Target, a PEGA domain-containing protein from a Gemmatimonadota bacterium: MLGGPSRVASRAGGARSDSASGPSRPAIRSGAPAPRRAGPPAGRLRLLTTPPDAEIVIDSRRVGVGSAFDLGIVPGPRHLEVRARGYETFDTTVVIEPGSTLSLGRVTLRSRGSR

Starting design, a helical minibinder of 94 residues: EYLSEEEIEEILALLERLLRRKFPGDSRLIARIKRMFKRALREMPPEEIEFFLDMLQQIDEAPSEEEFALYIQQLRRWMAYNDVLRSVFEKLLQ

Predicted complex (target, then binder):
């Protein structure tokens, strides 16, 4: 059995980085509570749509209507759809970088009646 | 601070036009909203300002009351998400 938290130095209460939450052993920085999450940072997406009621879908999950602001997304290639009744669907792959925000500006759908 | 005072006043003039359409005759509310946005605009990063202007322009150009209302909802969502403007949204628009 463990020599207790004190013998397993990295798990000692002083580190409070329990469950191998991953700080490398230095003292926790002043002003920071116990770490909440140490994994790689999510990427973020921001965009507006025209029409302003278009549905925003990432990897088959609806994530917003008309806008997305700093939406946290797992990094990597993601399938983005923007769709609204009466409009051609915008459909593309975006690459989400960790810790970065991808801004698409305003995504303007083409009306089907304007072909 | 990313905007000159003149640029801020131009944005606030557009905002005021749209607020008069939404809250006709409510001069005290409109003035209060403008003061809150004036303070917020001085501290917004340029990309937030561009989103705000784009939304105001779409609202101004909306061809129908139905689209106006939808674009207003787009602005409300942005304001509710924006920490600087959340109190304005909670007090005045929701």
């Amino acid at each position: 059995m463990l020599g207790g938290p004190s013998r397993v130095a990295s798990r000692a209460g002083g580190a409070r980085s329990d469950s191998a939450s991953g700080p490398s052993r230095p003292a926790i920085r002043s002003g920071a509570p116990a770490p909440r999450r140490a994994g790689p940072p999510a990427g973020r997406l921001r965009l507006l749509t025209t029409p302003p009621d278009a549905e925003i879908v990432i990897d088959s999950r609806r994530v917003g209507v008309g806008s997305a602001f700093d939406l946290g997304i797992v990094p990597g290639p993601r399938h983005l759809e923007v769709r609204a009744r009466g409009y051609e669907t915008f459909d593309t792959t975006v690459v989400i970088e960790p810790g970065s925000t991808l801004s698409l500006g305003r995504v303007t759908l083409r009306s089907r009646g304007s072909r | 601070e990313y905007l000159s005072e003149e640029e801020i006043e131009e944005i606030l003039a557009l905002l005021e036009r749209l607020l008069r359409r939404k809250f006709p005759g409510d001069s005290r509310l409109i003035a209060r909203i403008k003061r809150m946005f004036k303070r917020a605009l001085r501290e917004m990063p340029p990309e937030e300002i561009e989103f705000f202007l784009d939304m105001l322009q779409q609202i101004d150009e909306a061809p129908s009351e139905e689209e106006f209302a939808l674009y207003i909802q787009q602005l409300r969502r942005w304001m509710a998400y924006n920490d600087v403007l959340r109190s304005v949204f909670e007090k005045l628009l929701q």

The site is a patch of strands and neighbouring loops. The target offers nonpolar surface at Leu48, Pro52 and Phe69, positive charges at Arg46 and Arg106, and hydrogen-bonding groups around Thr49, Thr50 and the stretch from Val65 to Ser67. All structures and binding effects described here are computed predictions, and nothing has been measured.

The binder meets this patch with helices 3 and 4. On helix 3, Glu48 and Asp54 form salt bridges with target Arg46 and Arg106, respectively, while Phe51 and Met55 rest against target Leu48. On helix 4, Leu70 and Tyr71 lie against target Pro52, Gln74 and Arg77 hydrogen-bond to the target backbone, and Trp78 and Tyr81 meet target Phe69. Each round modifies the current lead, the best design so far, and is compared with it.

Round 1 tries D54S on helix 3. It ranks about the same, so the starting design remains the current lead. Asp54 packs against target Arg106 and pairs with its charge, whereas serine only grazes Arg106 and Leu48. Elsewhere, binder Gln58 gains packing with target Leu48 and hydrogen bonds to Thr50 and the Thr49 backbone, while binder Leu70 and Gln74 give up some contacts. The gains may offset the losses, or this salt bridge may be worth little.

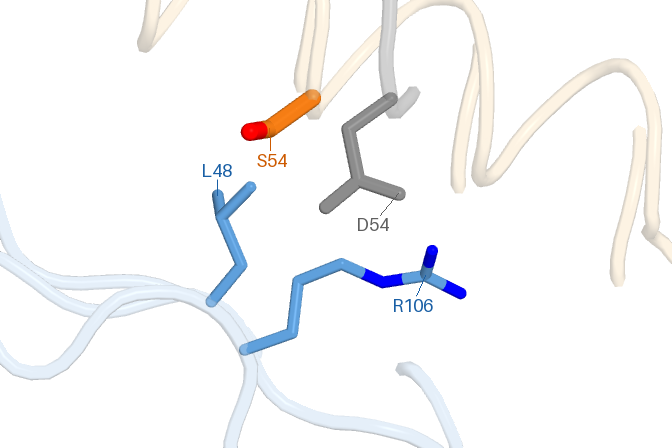
D54S beside target Leu48 and Arg106, with the old side chain in gray, the new one in orange and target residues in blue. These views use one predicted model apiece and draw its polar contacts as dashes; the text counts only contacts that most of the models share.

Round 2 makes E67D on helix 4, which ranks far better and becomes the current lead. Glu67 has no stable contact, but aspartate, one methylene shorter, settles against target Pro52. Binder Gln58 gains the same contacts as in round 1, while the Asp54 salt bridge and some packing by binder Leu70 and Gln74 disappear. Since much of that rearrangement also occurs with D54S to no benefit, the fit against Pro52 is the likelier explanation, though it is a modest contact for so large a gain.

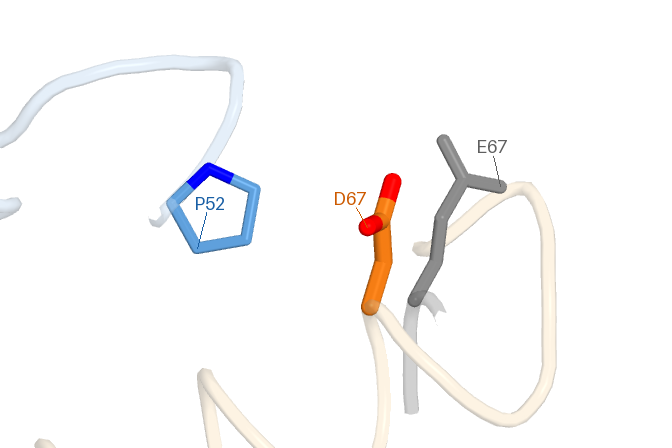
E67D next to target Pro52.

In round 3 the change is Y71L, also on helix 4, and the predicted effect is strongly negative. Tyr71 lays its ring against target Pro52 and hydrogen-bonds to Thr50. With leucine, the binder cannot be placed reliably on the target. Aromatic rings often stack well on proline, and leucine has neither the ring nor the hydroxyl, so either loss could matter.

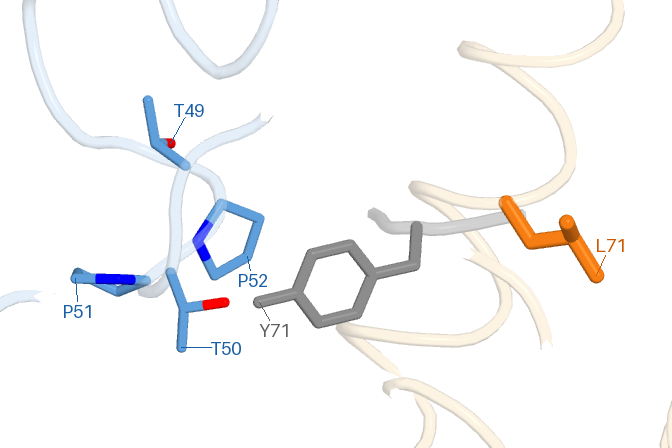
Y71L laid onto the earlier design's pose, with target Thr49, Thr50, Pro51 and Pro52.

Round 4 tests R77E on helix 4. The variant is expected to be a much weaker binder. In the current lead, Arg77 only brushes target Phe69, yet glutamate leaves no dependable model of the complex. That light contact does not explain the result, although a new negative charge could be unwelcome near target Asp70.

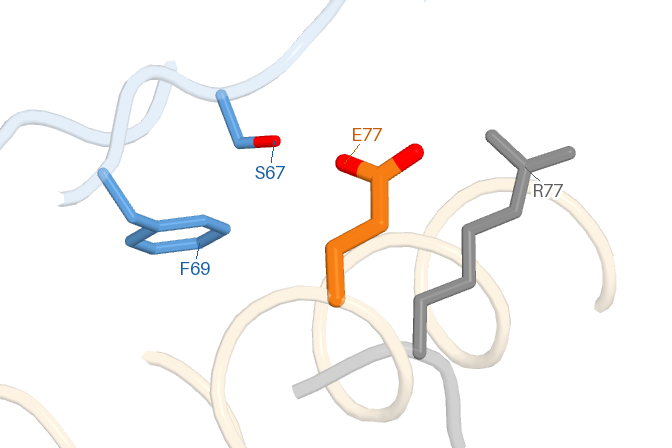
R77E with target Ser67 and Phe69.

Round 5 brings E47D on helix 3, which is predicted to boost binding and joins E67D in the current lead. Glu47 hardly reaches target Arg46, whereas Asp47 forms a salt bridge with it, and binder Glu48 loses its own. The bridge has moved one position along the helix, suggesting that the shorter acid presents its charge to the arginine in a more favorable geometry.

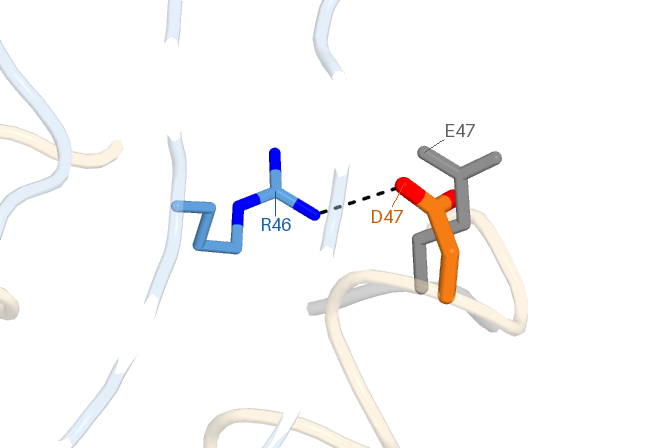
E47D beside target Arg46.

Round 6 introduces F51M on helix 3, and it ranks far worse. Phe51 sits among target Arg46, Leu47, Leu48 and Phe69, while the methionine variant has no convincing bound arrangement. Methionine is hydrophobic too, but its flexible chain probably cannot cover these residues as a flat, rigid ring does.

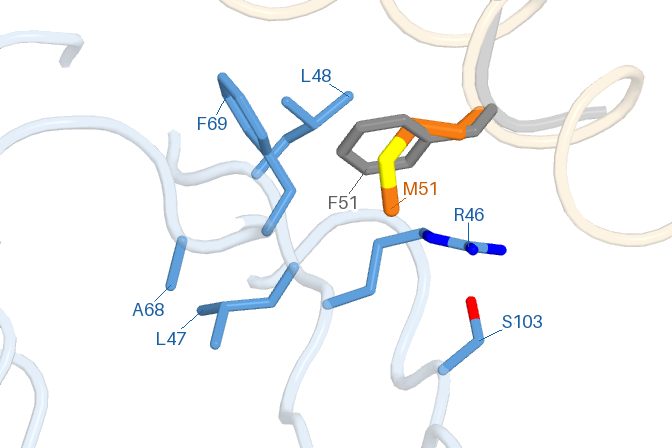
F51M laid onto the earlier design's pose, among target residues including Arg46, Leu47, Leu48 and Phe69.

F51T follows in round 7 and is far inferior by the score. The ring's packing again gives way to an uncertain placement. Threonine is small, partly polar and branched close to the backbone, so it would be expected to leave this surface underfilled and to suit a helix less well.

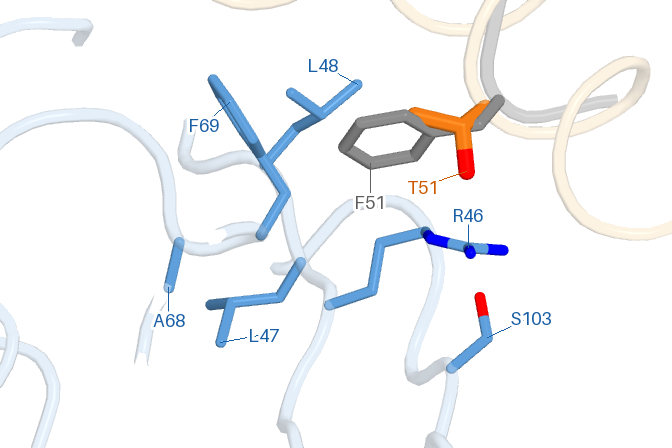
F51T on the earlier design's pose, near target Arg46, Leu48 and Phe69.

Round 8 combines D47S and E61D on helix 3 with L70I on helix 4. Together they are predicted to diminish binding sharply. Ser47 loses the salt bridge to target Arg46, which binder Glu48 takes back. Asp61 keeps the bridge that Glu61 makes to target Arg106, and Ile70 only skims target Pro52, where leucine packs against it. Positions 47 and 70 show the visible losses, but the blame cannot be assigned to one change.

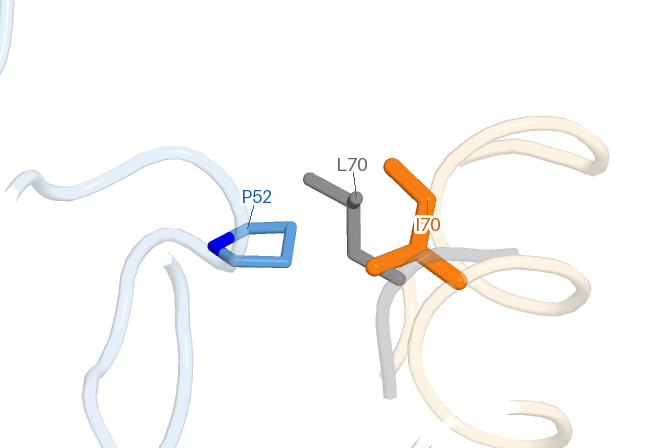
L70I beside target Pro52, with the old binder laid onto the new pose.

Round 9 tries D47I, with a large negative predicted effect. Isoleucine cannot replace the charge pairing between Asp47 and target Arg46, and no reliable complex emerges. Earlier designs manage with Glu47 and no bridge from this position, so placing a branched, nonpolar group beside the arginine may carry a cost of its own.

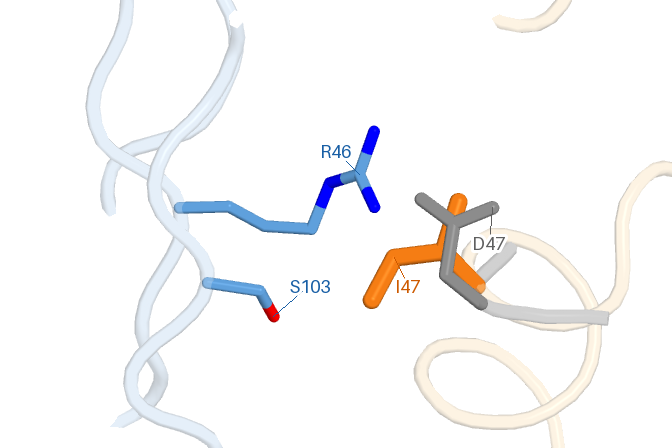
D47I laid onto the earlier design's pose, with target Arg46 and Ser103.

In round 10, D47E, F51M and Y71F go in together, and the design ranks much worse. The original residues contact target Arg46, the Leu48 and Phe69 patch, and Pro52, respectively, but the variant's placement is too uncertain to read new contacts. F51M alone has a similar effect and could account for this one, so we cannot tell whether Tyr71 needs its hydroxyl.

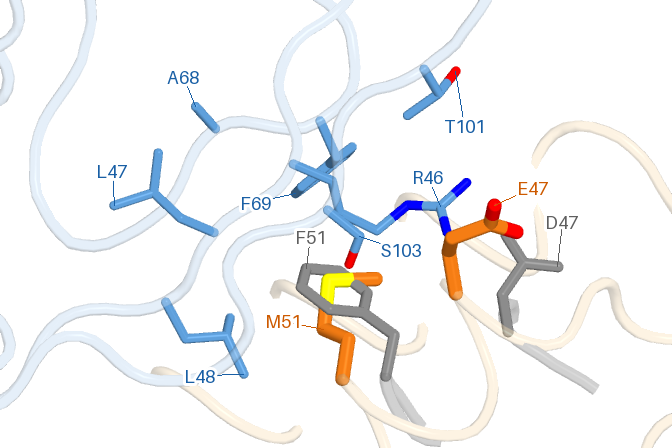
F51M and D47E on the earlier design's pose, with target residues including Arg46, Leu48 and Phe69.

Round 11 makes R77N, which is markedly inferior by the score. In the current lead, Arg77 now lies against target Phe69, and with asparagine the binder finds no well-defined position. Asparagine is neutral, so charge repulsion cannot be the whole story here. Arginine's reach, its positive charge or both may be what counts.

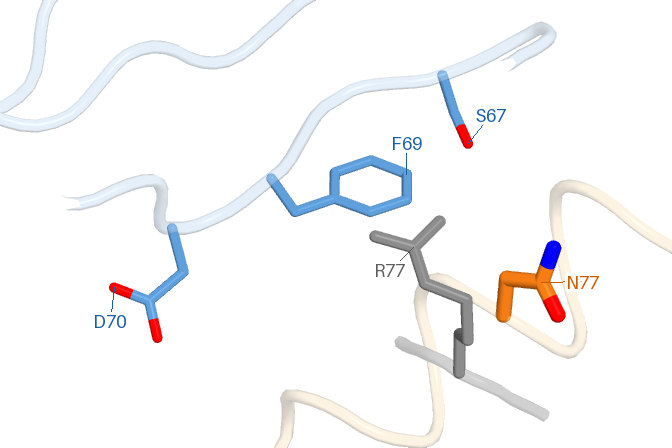
R77N with target Ser67, Phe69 and Asp70.

Round 12 tests E61A on helix 3, and a far weaker binder is expected. Glu61 forms a salt bridge with target Arg106. Alanine removes the carboxylate, and the modelled complex becomes unreliable. With the Asp54 bridge gone since round 2, Glu61 is plausibly that arginine's main charge partner.

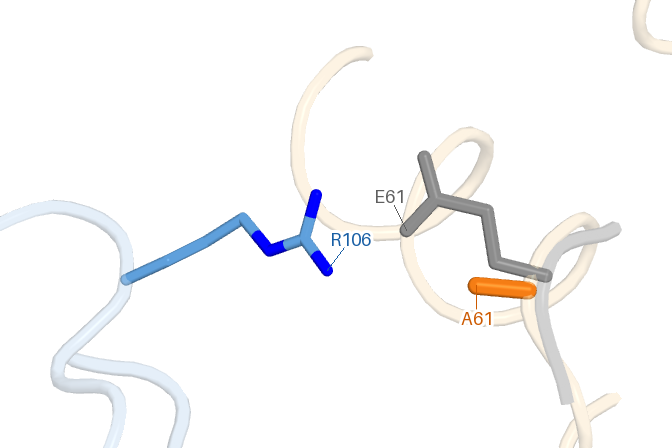
E61A laid onto the earlier design's pose, beside target Arg106.

For F51A in round 13, the predicted effect is heavily negative. A methyl group replaces the ring that spans target Arg46, Leu47, Leu48 and Phe69, and no trustworthy placement remains. Taken with methionine and threonine, this suggests that the position needs both the bulk and the shape of phenylalanine.

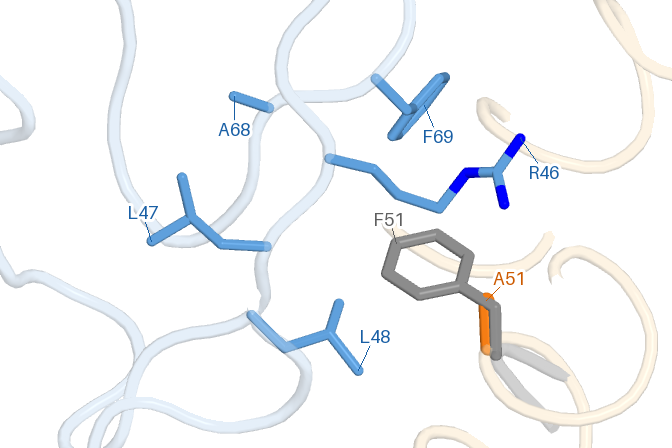
F51A on the earlier design's pose, with target Arg46, Leu47, Leu48, Ala68 and Phe69.

Round 14 joins F51V with two helix 4 changes, D67M and Q74V, and ranks far worse. In the current lead, Phe51 covers its nonpolar patch, Asp67 touches target Pro52, and Gln74 packs against and hydrogen-bonds to target Ser67. The variant gives no clear binding mode. Valine supplies neither a ring nor side-chain hydrogen bonds, and although losing Phe51 may be enough, the three effects cannot be separated.

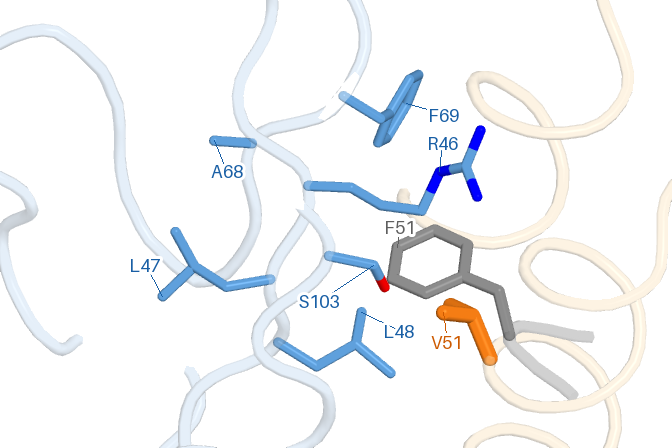
F51V laid onto the earlier design's pose, near target Arg46, Leu48 and Phe69.

Round 15 introduces L70F, which is predicted to diminish binding. Leu70 rests on target Pro52, and phenylalanine keeps that contact while also reaching Gly66. The contacts alone do not explain the decline. The larger ring may fit awkwardly between these loops, a reminder that touching more of the target need not help.

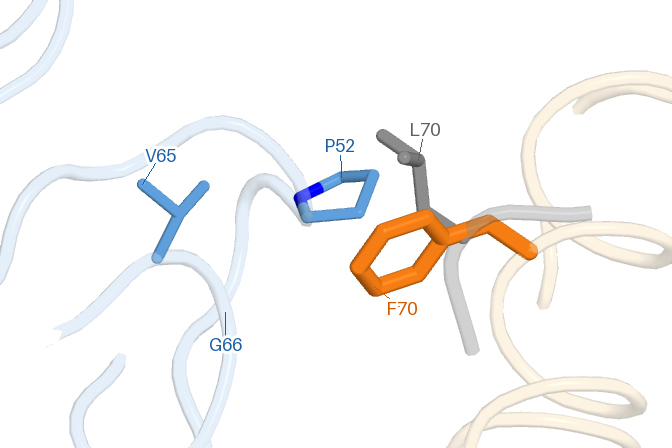
L70F with target Pro52, Val65 and Gly66, the old binder laid onto the new pose.

Round 16 tries R77L, and it ranks much worse. Leucine packs against target Phe69 as arginine does, but the binder shifts. Its Gln74 loses a hydrogen bond to target Ser67, and its Tyr81 stops packing against target Asp70. Nonpolar contact therefore seems insufficient, and the three replacements together suggest that arginine helps position helix 4.

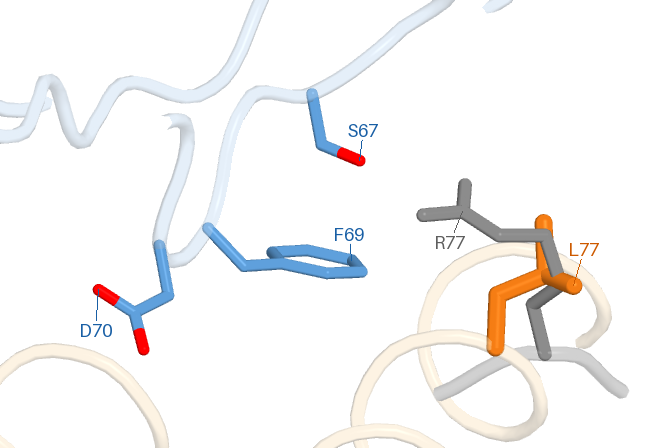
R77L with target Ser67, Phe69 and Asp70.

Round 17 combines Q74N and W78F on helix 4 with D83P on helix 5. The result is expected to be a stronger binder, and all three changes enter the current lead. Asn74 keeps the packing and a hydrogen bond with target Ser67, while its backbone partner switches from Ser67 to Gly66. Phe78 meets target Phe69 as tryptophan does, and position 83 has no lasting target contact before or after. The smaller side chains may fit more neatly, or proline may steady the binder's local backbone, but no variant isolates the cause.

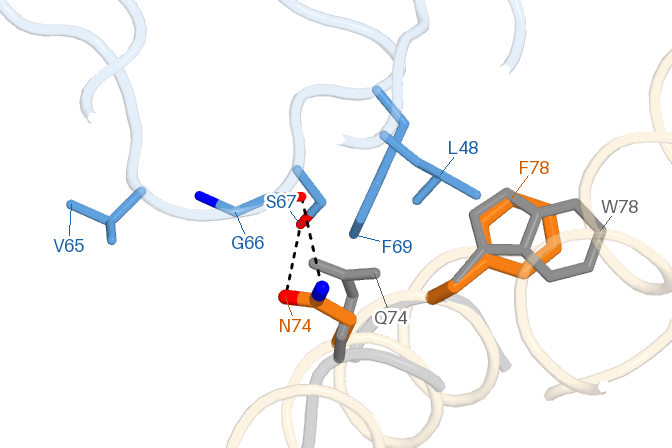
Q74N and W78F with target Leu48, Val65, Gly66, Ser67 and Phe69.

Round 18 makes E48T and Q57E on helix 3 and N82S in a loop. The set is far inferior by the score and is not kept. Where binder Glu48 only grazes target Arg46, Thr48 hydrogen-bonds to it and packs against Phe69. Position 57 stays in marginal contact with target Arg106, and position 82 still has no steady partner. These contacts do not account for the drop, which might instead arise within the binder's own fold.

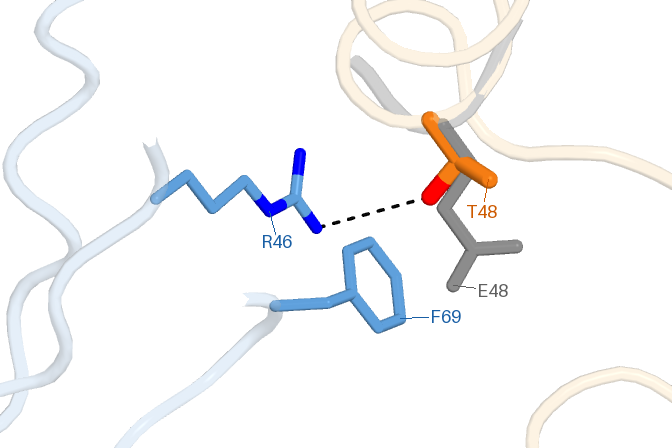
E48T with target Arg46 and Phe69, the old binder laid onto the new pose.

The best design overall comes from round 17 and carries E47D, E67D, Q74N, W78F and D83P. It ranks far better than the starting design, and its interface is predicted with confidence.

Final sequence: EYLSEEEIEEILALLERLLRRKFPGDSRLIARIKRMFKRALREMPPDEIEFFLDMLQQIDEAPSEEDFALYIQNLRRFMAYNPVLRSVFEKLLQ

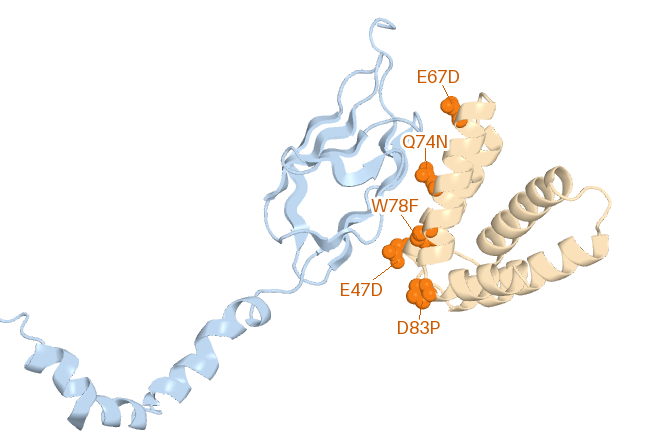
The whole final complex, with the target in pale blue, the binder in pale orange and side chains that differ from the start as orange spheres.

For this target, the predictions favor an aromatic anchor flanked by acids on helix 3. Binder Phe51 covers the patch around target Leu48 and Phe69, with Met55 and Gln58 also against Leu48 and Gln58 hydrogen-bonding to target Thr49 and Thr50. On either side, the short Asp47 pairs with target Arg46 and Glu61 with target Arg106. The acid at binder position 54 appears less important, at least in the starting design.

On helix 4, they favor surrounding target Pro52 with a short acid at 67, leucine at 70 and tyrosine at 71. The best design also has an amide at 74 for target Gly66 and Ser67, aromatic rings at 78 and 81 against target Phe69, and arginine at 77, which seems to matter more than its contacts suggest. The changes to avoid, by these predictions, are nonaromatic replacements for Phe51 or Tyr71, nonpolar residues in place of the acids at 47 and 61, any of the tested substitutes for Arg77, and a bulky ring at 70.